Side-chain changes in a minibinder against an Ornithinimicrobium MarR family regulator

The target, a DNA-binding MarR family transcriptional regulator: MSGTGEAGRRAELTACVVGAEEELHRLVVHWLDPVPMPADLTLRQVQVLALVRATPDLTAQDLAGVLDVTTPTVSGILERIVSRGWLERRPDPDDRRRQLLRVTQEGEDVLAALEDPPRRARARLLDGLELDELEDLGRLVGRMLEVARRIGGDAG

The starting 74-residue binder: GWLEALFKDIEEALAVAEELLRNGEVDLTPEEREFVAKALEWVASFGGTDGMSDIPDVPNQQELFRRLARQLRQ

The site combines hydrophobic helical residues of the target (Val29, Leu43, Val46, Leu114), polar neighbours such as His25, and a loop from Leu32 to Thr42. The binder meets it with two helices and the loop after them. All structures and binding effects here are computed, with nothing measured. Mutations are always in the binder, and each mutant is made from, and compared with, the best design so far, called the parent.

For p.Leu3Ala with p.Gly47Met, predicted binding deteriorates. In the parent, Leu3 in the first helix rests on target Glu115, and Gly47 in the loop makes a backbone-to-backbone hydrogen bond with target Leu41. The mutant cannot be placed reliably. Lost packing or a crowded loop could each be responsible.

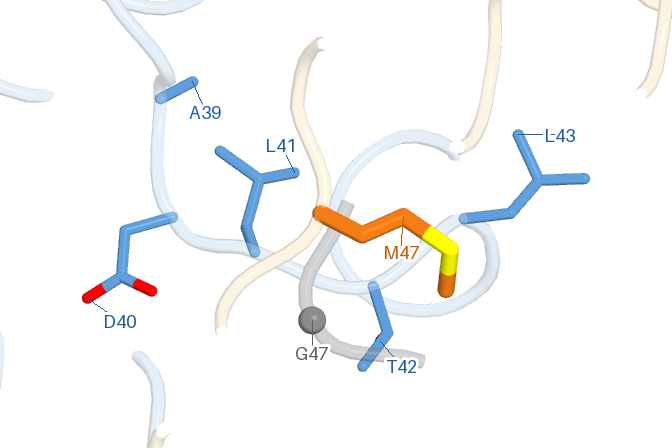
Close-up of p.Gly47Met by target Asp40, Leu41 and Thr42, with the old side chain gray, the new one orange and target residues blue. Each close-up shows one of several predicted models, with close polar atoms joined by dashes; a bond that most other predictions lack is treated as absent in the text.

With p.Asp9Pro and p.Asp50Glu, the modelled complex weakens. Asp9 had hydrogen-bonded to target His25, and Asp50 lay against target Thr42 and Arg44. No dependable pose emerges. Proline removes the hydrogen-bonding side chain and tends to break helices, making it the likelier cause, though the two are not separated.

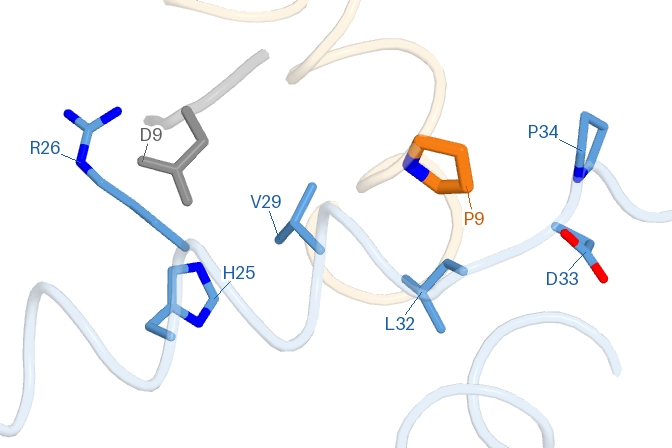
The p.Asp9Pro site on the parent's pose, near target His25, Arg26 and Val29.

Relative to the parent, p.Glu34Pro with p.Lys38Phe leaves the predicted association about the same. Both sit in the second helix. Position 34 only grazes target His30 either way, while Phe38 extends lysine's contact with His30 to target Val29 and Leu32. The wider contact brings no net gain, so the parent stays.

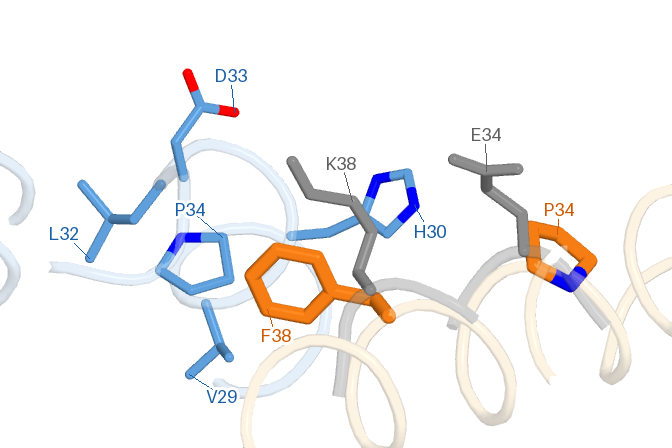
Mutations p.Lys38Phe and p.Glu34Pro beside target Val29, His30 and Leu32.

According to the prediction, p.Val43Phe makes the binder far worse at holding the target. Binder Val43, in the second helix, sits against target Leu43, and with phenylalanine there is no credible pose. The ring probably needs more room than this spot offers.

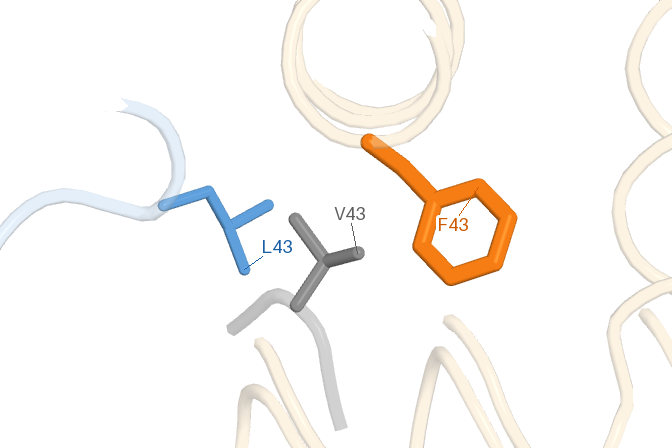
The p.Val43Phe site on the parent's pose, with target Leu43.

For p.Ala39His, predicted binding improves. Alanine in the second helix made no lasting contact, whereas histidine reaches target Val29. Binder Trp2 also gains Val29 and a hydrogen bond to the backbone of target Leu114, and binder Leu3 now lies against Leu114. The ring plausibly fills a gap and settles the neighbouring helix. This mutant becomes the parent.

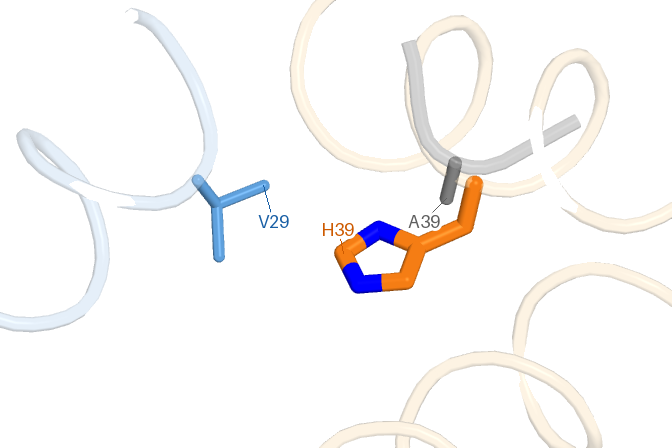
Mutation p.Ala39His next to target Val29.

With p.Phe7Met, the modelled complex holds about as before. Phe7 in the first helix covers target Leu43, Val46 and Gln47. Methionine gives up Val46, while binder Glu11 picks up a hydrogen bond to Gln47. A flexible hydrophobic chain seems an adequate substitute, but the parent keeps Phe7.

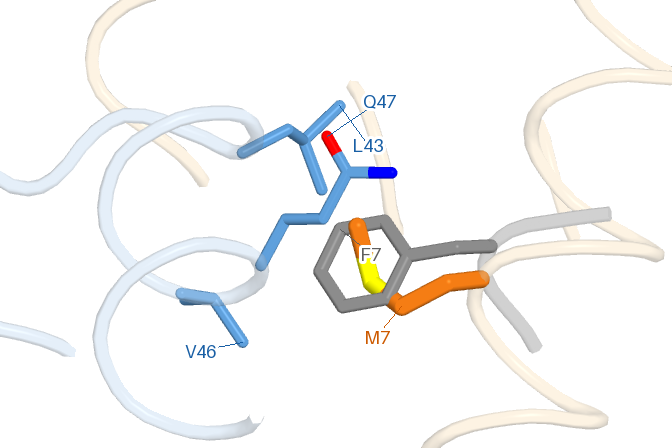
Mutation p.Phe7Met with target Leu43, Val46 and Gln47.

Relative to the parent, p.Ala5Arg with p.Gly47Ala strengthens the predicted association. Ala5 only brushed target His25; arginine lies against it, hydrogen-bonds to it and forms a salt bridge with target Glu21. Ala47 keeps the backbone bond to target Leu41 and adds contact with target Asp40. Elsewhere, binder Leu3 gains target Leu111 and binder Phe46 loses target Leu114. Either mutation could be helping, and both are carried forward.

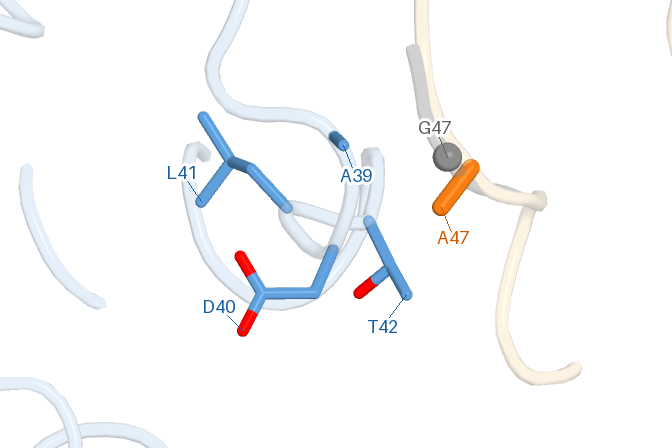
Mutation p.Gly47Ala alongside target Ala39, Asp40, Leu41 and Thr42.

According to the prediction, p.Glu41Phe makes the binder neither better nor worse at holding the target. Both side chains merely skim target Pro34 from the second helix, so the ring apparently finds little to bury itself against. Binder Trp2 and Phe35 lose contact with target Arg122 and His25 respectively, at no evident cost. The parent stays.

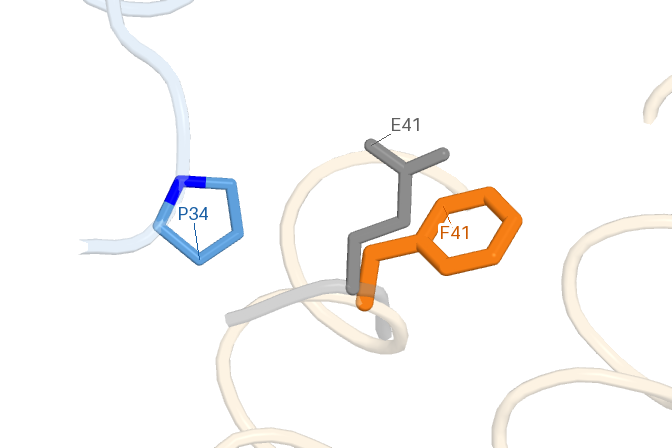
Mutation p.Glu41Phe near target Pro34.

For p.Glu31Asp with p.His39Tyr, predicted binding deteriorates. Glu31 in the second helix formed a salt bridge with target Arg26, which the shorter aspartate does not keep. Tyr39 still meets target Val29, but the bridge from binder Lys38 to target Asp33 goes too. The lost charge pairs may explain the result, although the larger ring could share the blame.

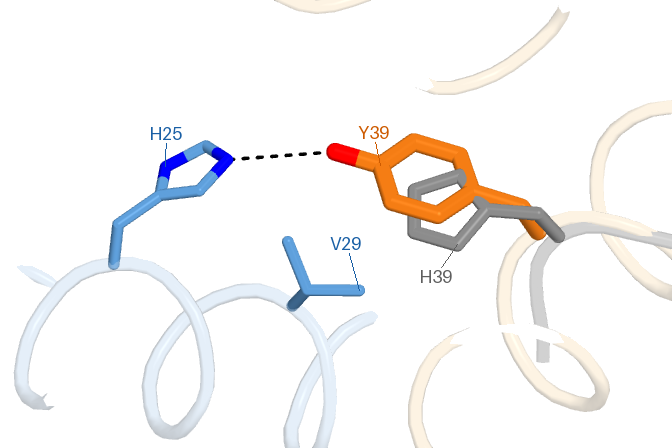
Mutation p.His39Tyr by target His25 and Val29.

With p.Leu6Phe and p.Gln62Arg, the modelled complex strengthens. Neither original residue had a steady contact. Now Phe6 in the first helix just reaches target Leu43, and Arg62 in the third just reaches target Ala39. Binder Phe46 regains target Leu114 while binder Ile10 eases off target Leu43. Such light contacts do not really explain the gain, which may come from repacking within the binder. Both mutations enter the parent.

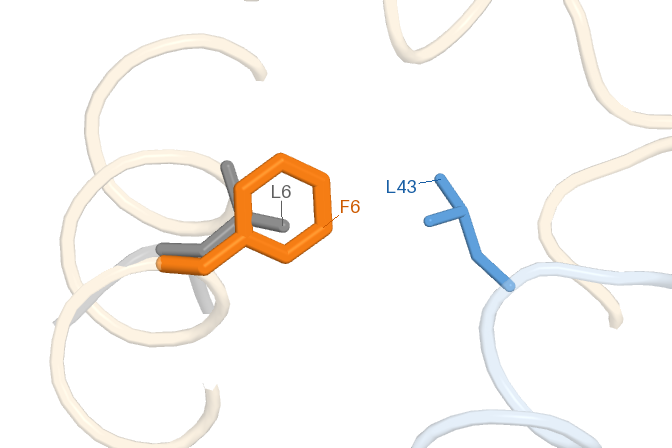
Mutation p.Leu6Phe with target Leu43.

Relative to the parent, p.Ala47Val greatly weakens the predicted association. Valine loses the contact with target Asp40 and the backbone bond to target Leu41, which it now hardly touches. The binder shifts, drawing Trp2 off target His25, Val29 and Leu32, and new contacts by binder Phe6 and Ile10 do not compensate. A branched side chain probably prevents the two backbones from coming close enough.

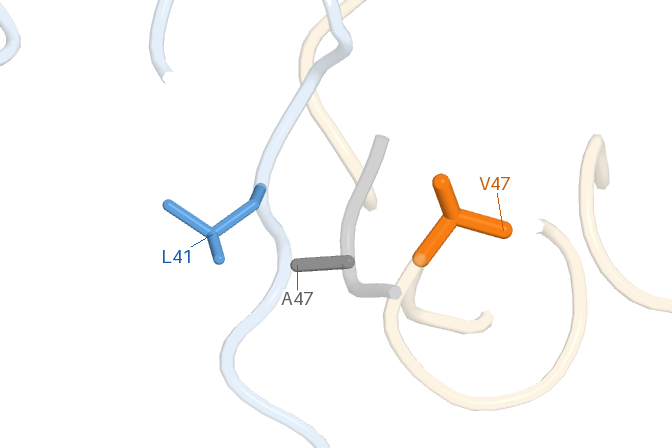
Mutation p.Ala47Val near target Leu41, with the parent laid onto the mutant's pose.

According to the prediction, p.Trp2Gln with p.Lys38Arg makes the binder worse at holding the target. Trp2 spanned target His25, Val29, Leu32, Glu115 and Pro118 and bonded to the Leu114 backbone; glutamine keeps only Pro118. Arg38 preserves the salt bridge to target Asp33 but drops the backbone bond to Leu32 and the packing against His30. Losing the broad indole ring looks like the larger cost, though it is not tested alone.

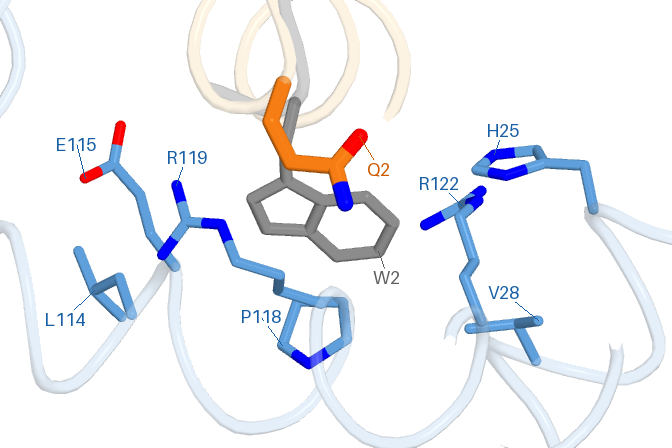
Mutation p.Trp2Gln among target His25, Leu114, Glu115 and Pro118.

For p.Phe6Ile, predicted binding deteriorates. A faint contact with target Leu43 becomes a faint one with target Leu32. Binder Ile10 and Lys38 gain some packing, but Trp2 loses target His25, Val29 and its bond to the Leu114 backbone. Phe6 may therefore matter mostly by supporting Trp2.

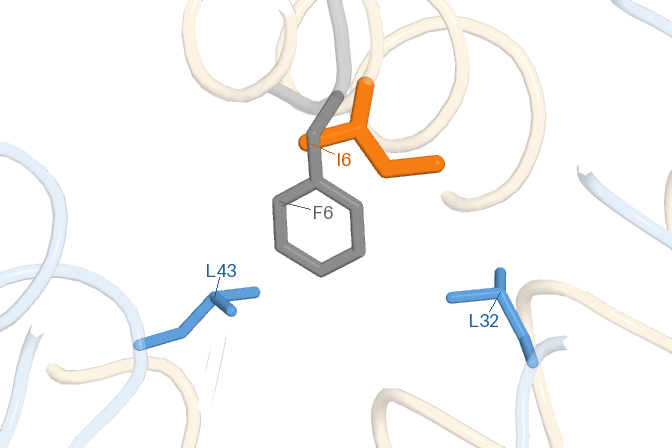
Mutation p.Phe6Ile with target Leu32 and Leu43.

With p.Ile10Ala, the modelled complex holds much as before. In this parent, Ile10 in the first helix is only at the fringe of target Leu43, as is alanine, so there seems little to lose. Ile10 is retained.

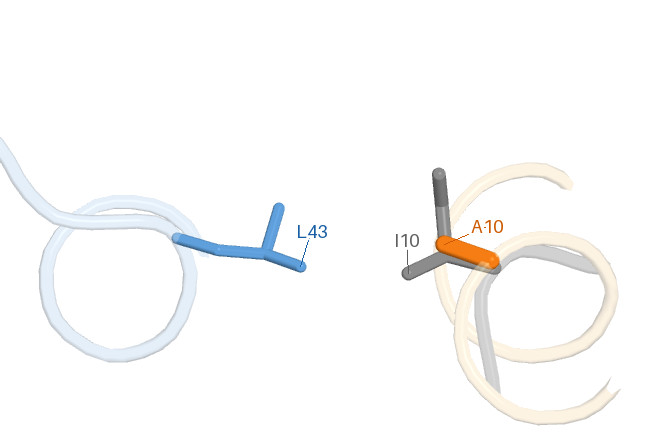
Mutation p.Ile10Ala near target Leu43.

Relative to the parent, p.Arg5Ala with p.Ala47Gly makes little difference to the predicted association. This undoes an earlier gain, removing the contacts with target Glu21, His25 and Asp40 while keeping the backbone bond to Leu41. Two things may offset the loss: Arg5 no longer sits near the like charge of target Arg122, and binder Arg62 now bonds to the backbone of target Ala39. The pair appears dispensable in this background, but the parent keeps it.

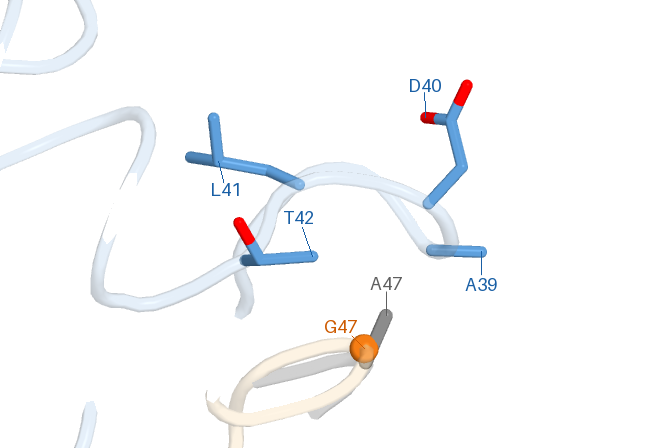
Mutation p.Ala47Gly alongside target Asp40, Leu41 and Thr42.

According to the prediction, p.Trp2Lys with p.Ala47Leu makes the binder far worse at holding the target. No trustworthy pose remains. Lysine replaces the wide contact of Trp2 with a slim, charged chain, and leucine adds bulk where the loop meets target Leu41. Either could be enough.

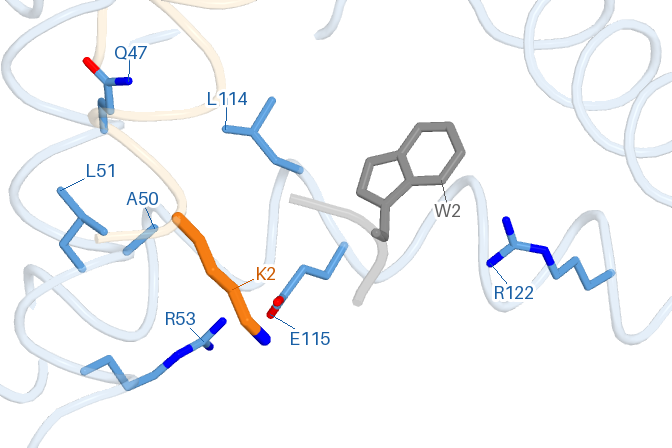
The p.Trp2Lys site on the parent's pose, with target Leu114, Glu115 and Arg122.

For p.Ala15Lys with p.Asp54Lys, predicted binding is essentially unchanged. Neither position, in the first helix and the loop respectively, has a steady target contact before or after. The added positive charge is presumably too distant to matter, and the parent stays.

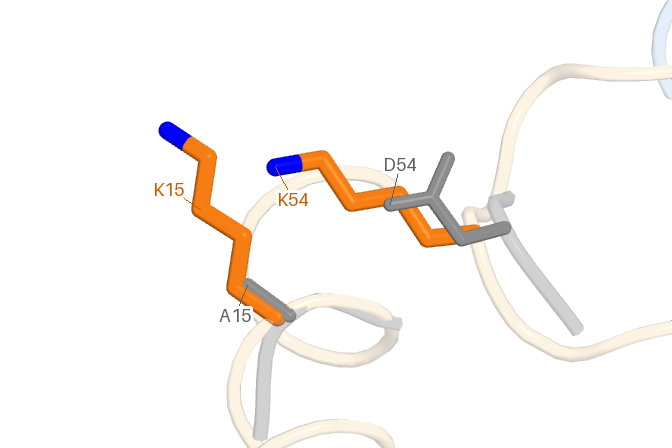
Mutations p.Ala15Lys and p.Asp54Lys, with no target residue close enough to draw.

With p.Leu3Asp and p.Phe35Leu, the modelled complex weakens sharply and has no well-defined pose. Leu3 was nestled among target Ala50, Leu111, Leu114 and Glu115, and Phe35 in the second helix covered target His25, Arg26 and Val29. Aspartate is a poor match for a greasy patch edged by glutamate, although the smaller side chain at 35 may also cost something.

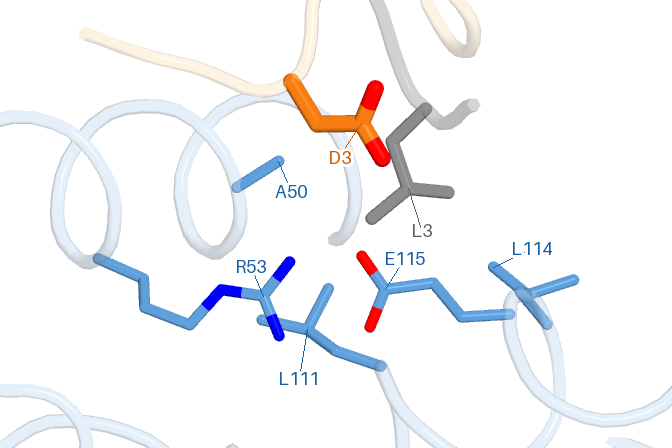
The p.Leu3Asp site on the parent's pose, with target Ala50, Leu111, Leu114 and Glu115.

Relative to the parent, p.Phe6Tyr with p.Glu41Ser weakens the predicted association. The light touches on target Leu43 and Pro34 disappear. Binder Ile10 returns to target Leu43, but binder Trp42 loses target Asp33 and binder Phe46 loses target Leu114. Since position 41 accepted phenylalanine, I suspect the tyrosine hydroxyl disturbs hydrophobic packing, but serine is not ruled out.

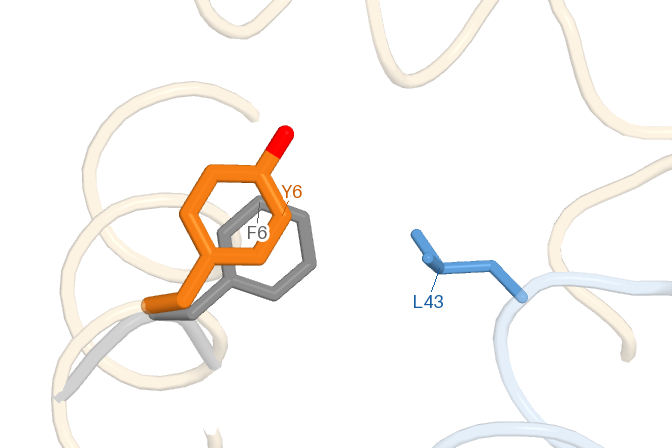
Mutation p.Phe6Tyr near target Leu43.

The best design overall carries p.Ala5Arg, p.Leu6Phe, p.Ala39His, p.Gly47Ala and p.Gln62Arg. It is predicted to bind far better than the starting design, with a confidently modelled interface.

Its sequence: GWLERFFKDIEEALAVAEELLRNGEVDLTPEEREFVAKHLEWVASFAGTDGMSDIPDVPNQRELFRRLARQLRQ

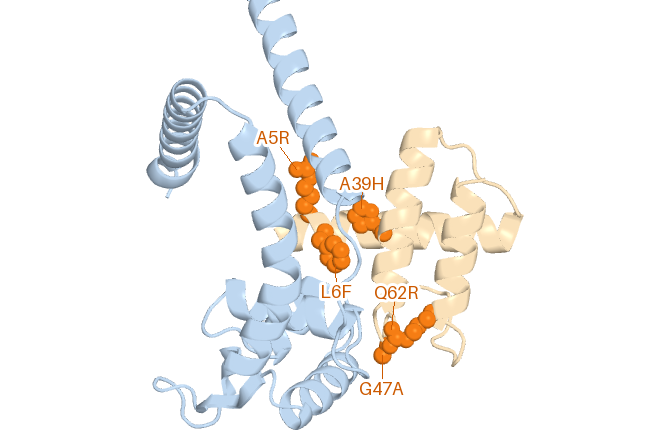
The final complex, with the target pale blue, the binder pale orange and side chains that differ from the start as orange spheres.

The predictions favor broad hydrophobic coverage of this target. Binder Trp2 reaches from target Val29 and Leu32 to Pro118, Leu3 sits by target Leu111 and Leu114, and Phe35 and His39 cover target Val29. Binder Trp42 lies along the target loop, while Phe7 (or methionine), Val43, Phe46 and Met52 surround target Leu43. Several of these are never varied alone, so their importance is inferred from contacts. Phenylalanine is preferred to isoleucine at binder position 6, apparently for indirect support.

They also favor close backbone pairing of binder residues 47 and 48 with target Leu41 and Leu43, with glycine or alanine at 47. Around the edge, binder Asp9 suits target His25, Glu31 suits Arg26 and Lys38 suits Asp33, while the bridge from Arg5 to target Glu21 looks optional. Binder positions 10, 15, 41 and 54 tolerate at least some change. The things to avoid are anything larger than alanine at 47, phenylalanine at 43 and, on the weaker evidence of paired mutations, polar or charged replacements at 2 and 3 and proline at 9.